A tryptophan on a loop is the most distinctive residue of this site on a bacterial DUF4258 domain-containing protein. Around it lie threonines, exposed phenylalanines and charged side chains of both signs. The binder is a 65-residue minibinder.

Target sequence: MFDINKLNSDLWLALDNNKDFFKQELYRELCEEHILYGIQVKELARREDRDDVLFLLLDSSNRYAVVHLTWTGKEEKNSYFPATRLYSNFTDVINANNY

Starting binder: NPAYAPVTEAELAPYENATAEQLREMIAETMDRVFASTGDELIAAERTLRVLKKRVIQVEWAEMQ

Backbone model:
Amino acid sequence: MFDINKLNSDLWLALDNNKDFFKQELYRELCEEHILYGIQVKELARREDRDDVLFLLLDSSNRYAVVHLTWTGKEEKNSYFPATRLYSNFTDVINANNY
Amino acid sequence: NPAYAPVTEAELAPYENATAEQLREMIAETMDRVFASTGDELIAAERTLRVLKKRVIQVEWAEMQ
């Protein structure tokens, strides 16, 4: 389960989970072929040094996504963008992203 | 990693008056440079992209307030 205290505080900043700022940019970038298309998310944290945002997927899978937003503000033509890494649980997020 | 060092005020200064729309256009152009470049040109393009992303977030955040 998400716990900001388990993320490296030198890298990750918690986001207000009821805000949509990063989520709205994500939805602007998603094309139909993207792995996150059509999935509701909640923004949890961001790291500025890599321009990554951590999302929780609200599809009952309890998965997390670390997304490298492009900030183009428009639907991406290539479903590789925004580059996305999915994790089955929060421990896997920590293991891969606390460096 | 020099590409991910904190963005400086000097690097942001050229974009002081840029609109969000202008910044997004510059981001798209800089992404094209990233995909077309190697070596030092790639490093420079990636750094520019990082600076532009920081600036557009600042502008969009301020507009939301």

None of these binders has been made or tested; structures and binding effects alike are predictions.

At the start, the binder's I27 (helix 2) and K53, V56 and I57 (helix 3) surround that tryptophan, the target's W71. Further along helix 3, I57, E60, W61 and M64 meet the target's F21. Each mutant is built on and compared with the working design, the best so far. All changes are to the binder.

Q: Is binding diminished in the R50A/K53E/V56Q mutant?

A: Yes, predicted binding is greatly diminished. In helix 3, K53 lies against the target's D51, T70 and W71 and hydrogen-bonds to H68 and the L69 backbone. Glutamate keeps only H68 and W71, and its negative charge plausibly suits the neighbourhood of D51 poorly. A50 loses arginine's hydrogen bond to the target's E48 backbone, while Q56 still touches W71. The blame cannot be divided among the three.

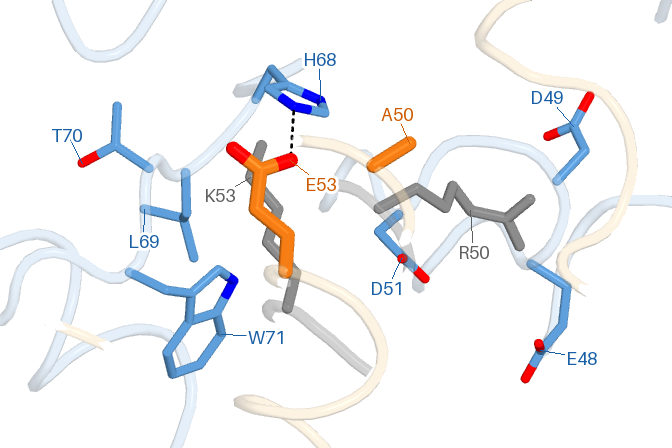
K53E and R50A near the target's E48, D51, H68 and W71, with old side chains gray, new ones orange and target residues blue. Dashes in these pictures mark polar contacts in a single prediction; only those that persist from model to model count as bonds in the text.

Q: Is R24S/I57H/W61F something I'd regret ordering?

A: Probably; predicted binding gets much worse, and no reliable bound arrangement emerges. R24, in helix 2, originally rests on the target's T72 and G73, I57 on F21 and W71, and W61 on F21. Shortening the first, making the second more polar and shrinking the third could each remove useful packing.

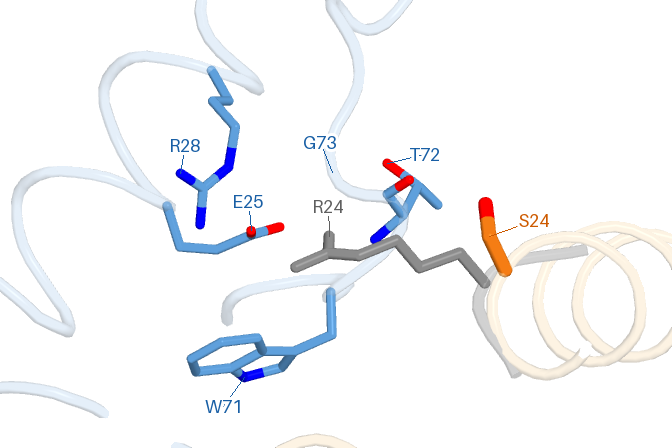
R24S, overlaid on the earlier design's pose, near the target's R28, W71, T72 and G73.

Q: Does R24V/K53R do anything to binding at all?

A: Yes, it is predicted to weaken it severely, leaving the binder's placement uncertain. Valine lacks arginine's reach toward the target's T72 and G73. K53R keeps the charge, but its broad tip may not fit where lysine meets the target's H68 and L69. Either change could be responsible.

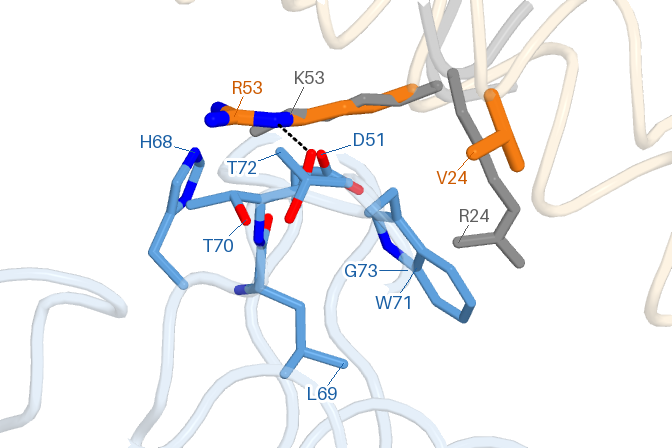
K53R and R24V beside the target's D51 and its stretch from H68 to G73.

Q: Is it correct to say that Y4H/R24F outperforms the working design?

A: Incorrect; it is predicted to underperform badly. Y4, in the binder's opening loop, packs against the target's D49 and R50; histidine trades that for a hydrogen bond to the D49 backbone. F24 keeps the target's T72 and G73, adds W71 and removes a positive charge near R28. That sounds attractive, so the contacts do not readily explain the loss.

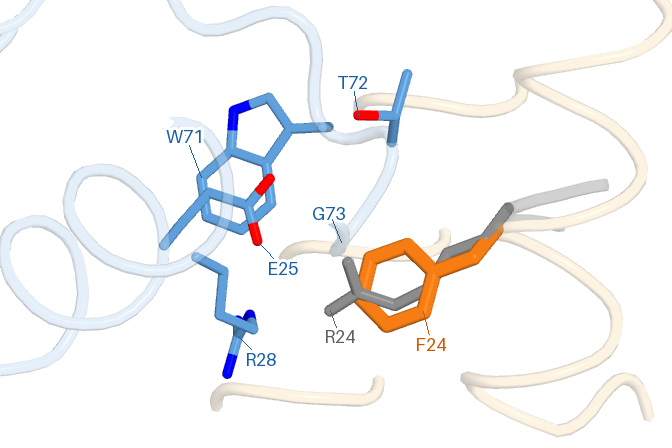
R24F with the target's R28, W71, T72 and G73.

Q: Does E60W diminish binding?

A: Yes, sharply, according to the prediction. Both side chains at this helix 3 position touch the target's F21, so the large ring finds no new partner, and the binder's K54 stops packing on the target's E48. The extra bulk may shift the helix slightly.

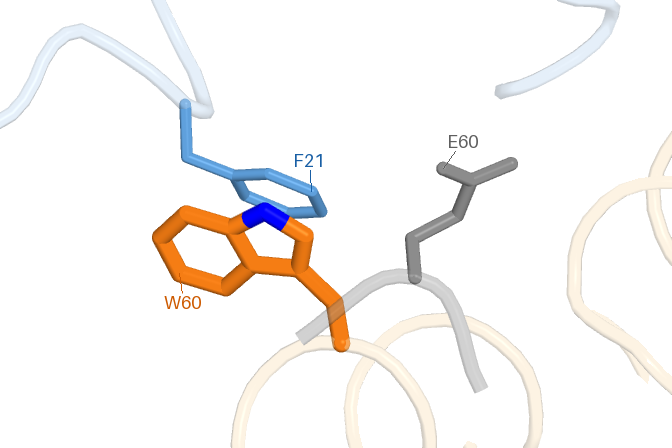
E60W beside the target's F21.

Q: Would I regret ordering R24W?

A: Probably; expected binding is far worse, with no dependable model of the complex. This time position 24 changes alone. A rigid, uncharged ring seems a poor substitute for a long, flexible, basic side chain beside the target's T72 and G73, even though it removes a like charge near the target's R28.

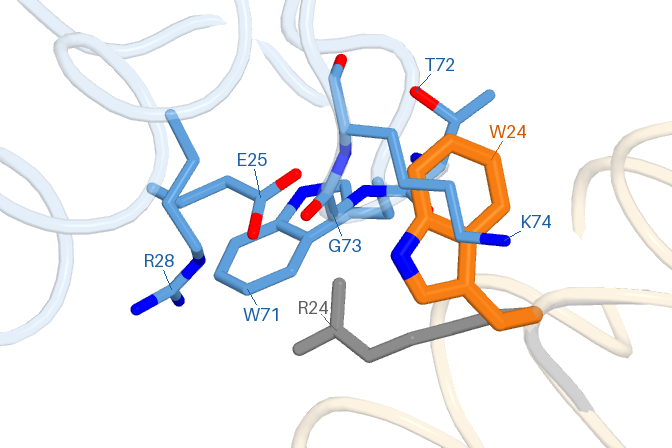
R24W, superimposed on the earlier design's pose, near the target's R28 and W71 through K74.

Q: Does A5L/M31R have any effect on binding?

A: Yes, it strengthens predicted binding and becomes the working design. M31, in helix 2, touches the target's T70. Arginine keeps that contact, reaches F81 and forms a salt bridge with E76: its stem packs like methionine while its tip pairs with an acid. The binder's K53 loses its hydrogen bond to the target's H68. Loop position 5 has no lasting target contact before or after, so M31R is the likelier contributor, though it is not tested alone.

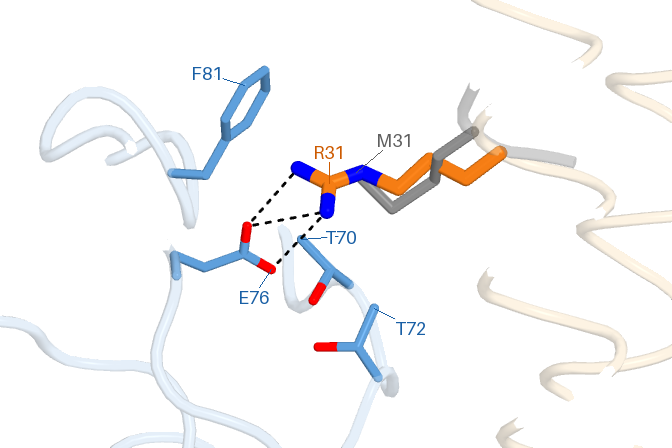
M31R among the target's T70, T72, E76 and F81.

Q: Is it correct that R31E/R50M outperforms the working design?

A: Incorrect; its computed binding falls far short. Glutamate replaces the salt bridge to the target's E76 with a like-charge encounter and gives up T70 and F81. The binder's I27 also slips off the target's T72. M50 touches the target's D49, as R50 does in the working design. The charge reversal is the natural suspect, although losing the charge at 50 may add to it.

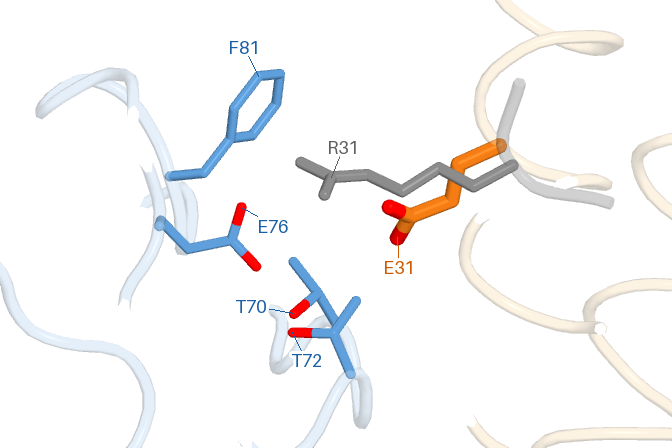
R31E facing the target's T70, E76 and F81.

Q: Is binding diminished by V56A?

A: Yes, predicted binding is diminished. Valine in helix 3 rests against the target's W71, whereas alanine makes no steady contact. This single change suggests that even a small patch of hydrophobic cover on the tryptophan is worth keeping.

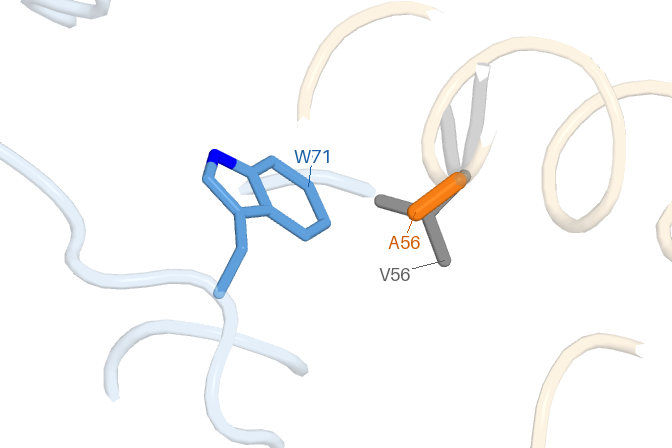
V56A next to the target's W71.

Q: Is V7I an order I'd regret?

A: No, it improves predicted binding and joins A5L/M31R in the working design. Neither residue at this loop position holds a target contact. Elsewhere, K53 regains its hydrogen bond to the target's H68 and loses a salt bridge with D51, and E60 moves away from the target's like-charged E25. The benefit may be indirect, through packing within the binder, but the contacts do not establish that.

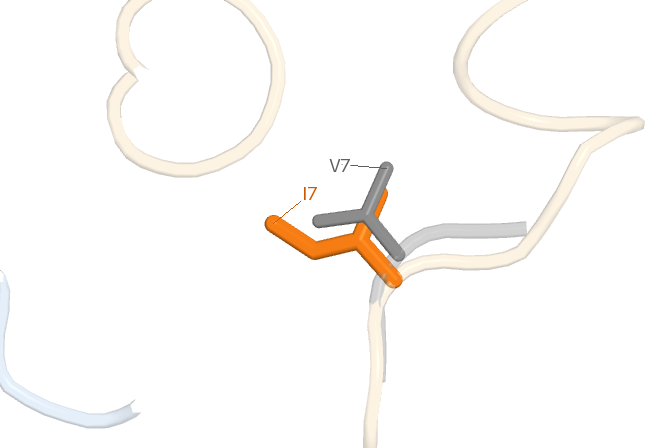
V7I, with no target residue near enough to be drawn.

Q: Does R31N/R50N/W61F do anything to binding?

A: Yes, it greatly weakens modelled binding, and no trustworthy pose is found. Asparagine is short and neutral, so it cannot reproduce R31's salt bridge with the target's E76 and may not reach D49 from position 50. Phenylalanine offers the target's F21 less surface than W61. Their separate costs are unknown.

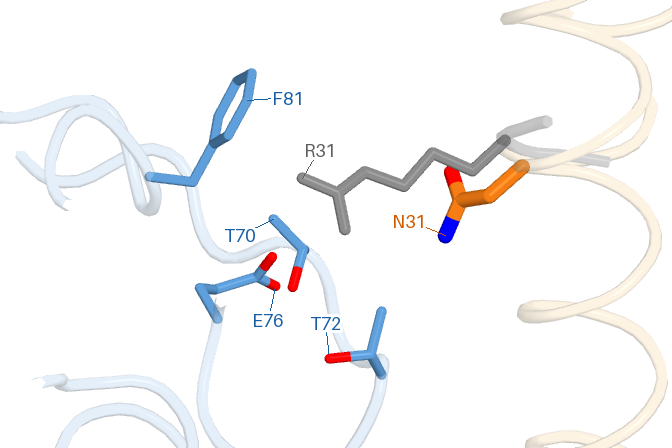
R31N near the target's T70, T72, E76 and F81.

Q: Would it be correct to say that F35Y/I57F outperforms the working design?

A: Incorrect; it is predicted to do much worse. In helix 2, Y35 meets the target's F81 just as phenylalanine does. F57 keeps the target's F21 but leaves W71 for F22 and R46, and the binder's R31 loses the target's T70. The ring may be too large for the space between F21 and W71, though the added hydroxyl at 35 cannot be cleared.

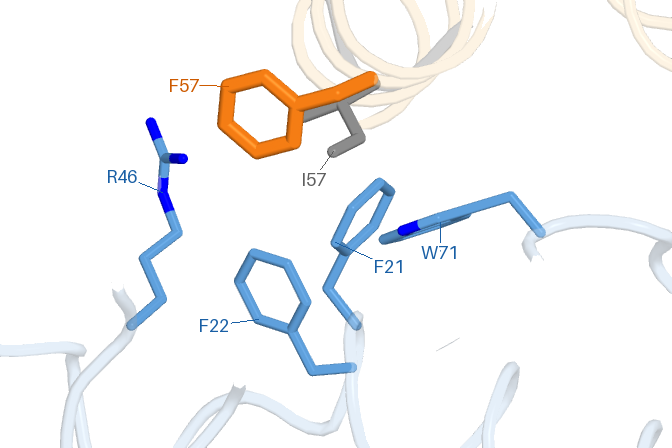
I57F among the target's F21, F22, R46 and W71.

Q: Is binding diminished in Y4F/I57L/E60G?

A: Yes, the prediction shows a steep drop. F4 loses tyrosine's contacts with the target's D49 and R50. L57 keeps W71 but swaps F21 for F22, and G60 only grazes F21; glycine also tends to destabilize helices. The binder seems to resettle: A28 reaches the target's T72 and M64 reaches L15 and D16, while F35 leaves F81, the binder's R50 leaves D49, and R24 loses a hydrogen bond it has been making to the W71 backbone.

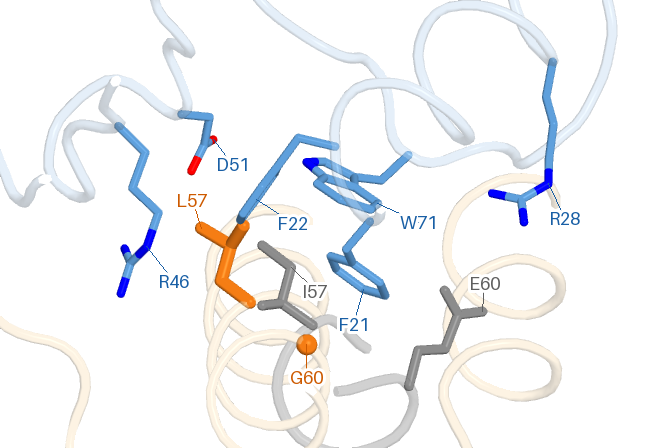
I57L and E60G near the target's F21, F22 and W71.

Q: Would I regret ordering M64L?

A: Not really; predicted binding is about the same, and the change is not carried forward. Near the end of helix 3, leucine covers the target's F21 as methionine does, as might be expected of similarly sized hydrophobic residues. K53 recovers its salt bridge with the target's D51 and W61 touches the target's N18, with no clear benefit.

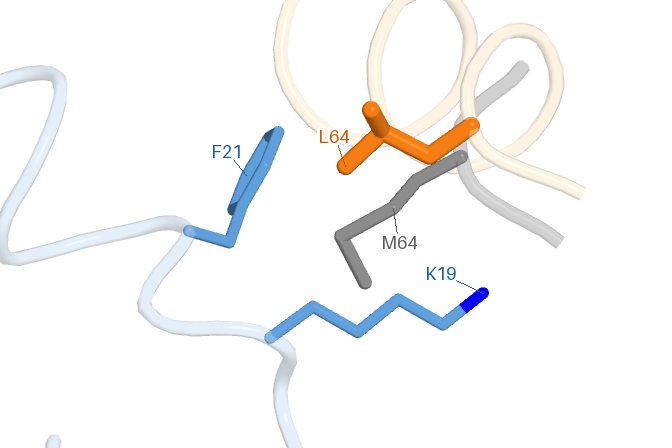
M64L beside the target's K19 and F21.

Q: Does K53R/I57Y/E60K affect binding at all?

A: Yes, it is expected to weaken it greatly, and the binder's position becomes uncertain. Arginine again replaces the lysine that bonds to the target's H68 and L69, tyrosine puts a ring between F21 and W71, and E60K reverses a charge beside F21. Both K53R mutants fare badly, but neither isolates that change.

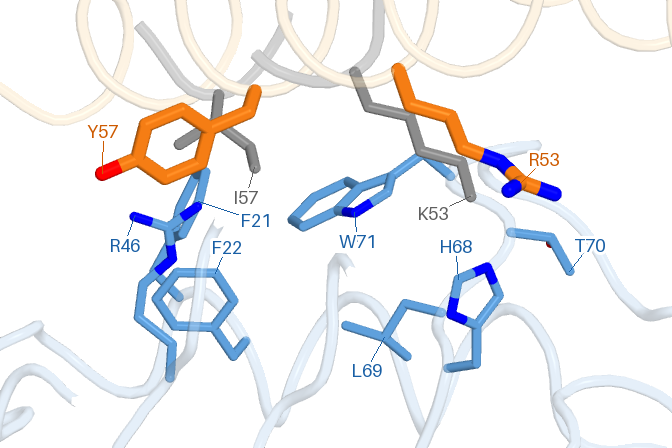
K53R and I57Y with the target's F21, H68, L69 and W71.

Q: Is it correct to say that Y4R/R24K/A28E outperforms the working design?

A: Correct; it is predicted to outperform it and takes its place. R4 forms a salt bridge with the target's D49, despite lying near the target's R47 and R50. In helix 2, where A28 has no steady contact, glutamate packs on the target's T72 and pairs with K74. K24 stays long and basic and rests on T72 and G73, though it lacks arginine's salt bridge to E25 and hydrogen bond to the W71 backbone. E60 is again close to the target's E25. The new charge pairs plausibly outweigh these costs, but no single change can be credited.

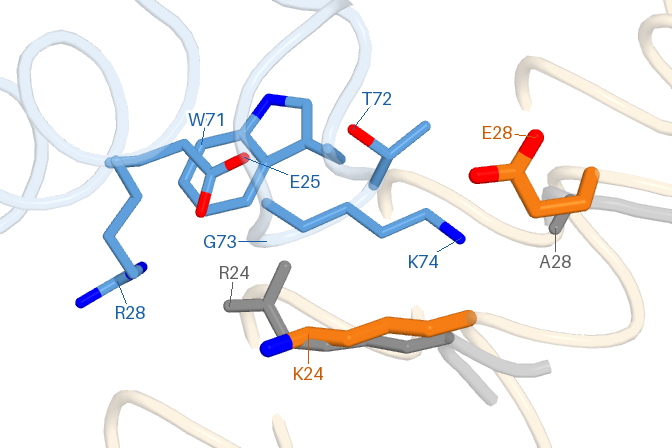
R24K and A28E near the target's E25, R28 and W71 through K74.

The best design overall is therefore Y4R/A5L/V7I/R24K/A28E/M31R. It is predicted to bind far better than the start, with a confidently modelled interface.

Final binder: NPARLPITEAELAPYENATAEQLKEMIEETRDRVFASTGDELIAAERTLRVLKKRVIQVEWAEMQ

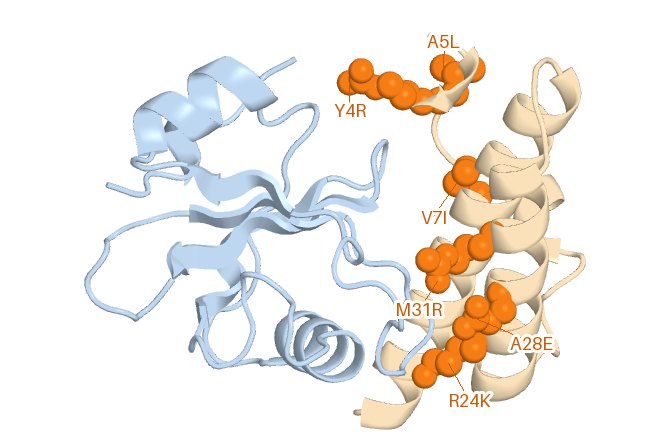
The whole final complex, with the target pale blue, the binder pale orange and side chains that differ from the start as orange spheres.

The predictions favor a hydrophobic centre edged with matched charges. The binder's I27, V56 and I57 cover the target's W71, with I57 also reaching F21. W61 and methionine or leucine at 64 add cover on F21, and F35 meets F81. Lysine is favored at 53, where it bonds to the target's H68 and L69 backbone, and K54 pairs with E48. At the edges, the best design sets R31 against the target's E76, E28 against K74 and R4 against D49, although each arrives alongside other changes. Position 24 appears to need a long, basic side chain, and isoleucine is preferred to valine at 7, away from the interface.

The clearest things to avoid are tryptophan at 24 or 60 and alanine at 56, each unfavorable alone. Evidence from combined changes also argues against an acid or asparagine at 31 and against replacing R50, K53 or I57, even with a close chemical relative.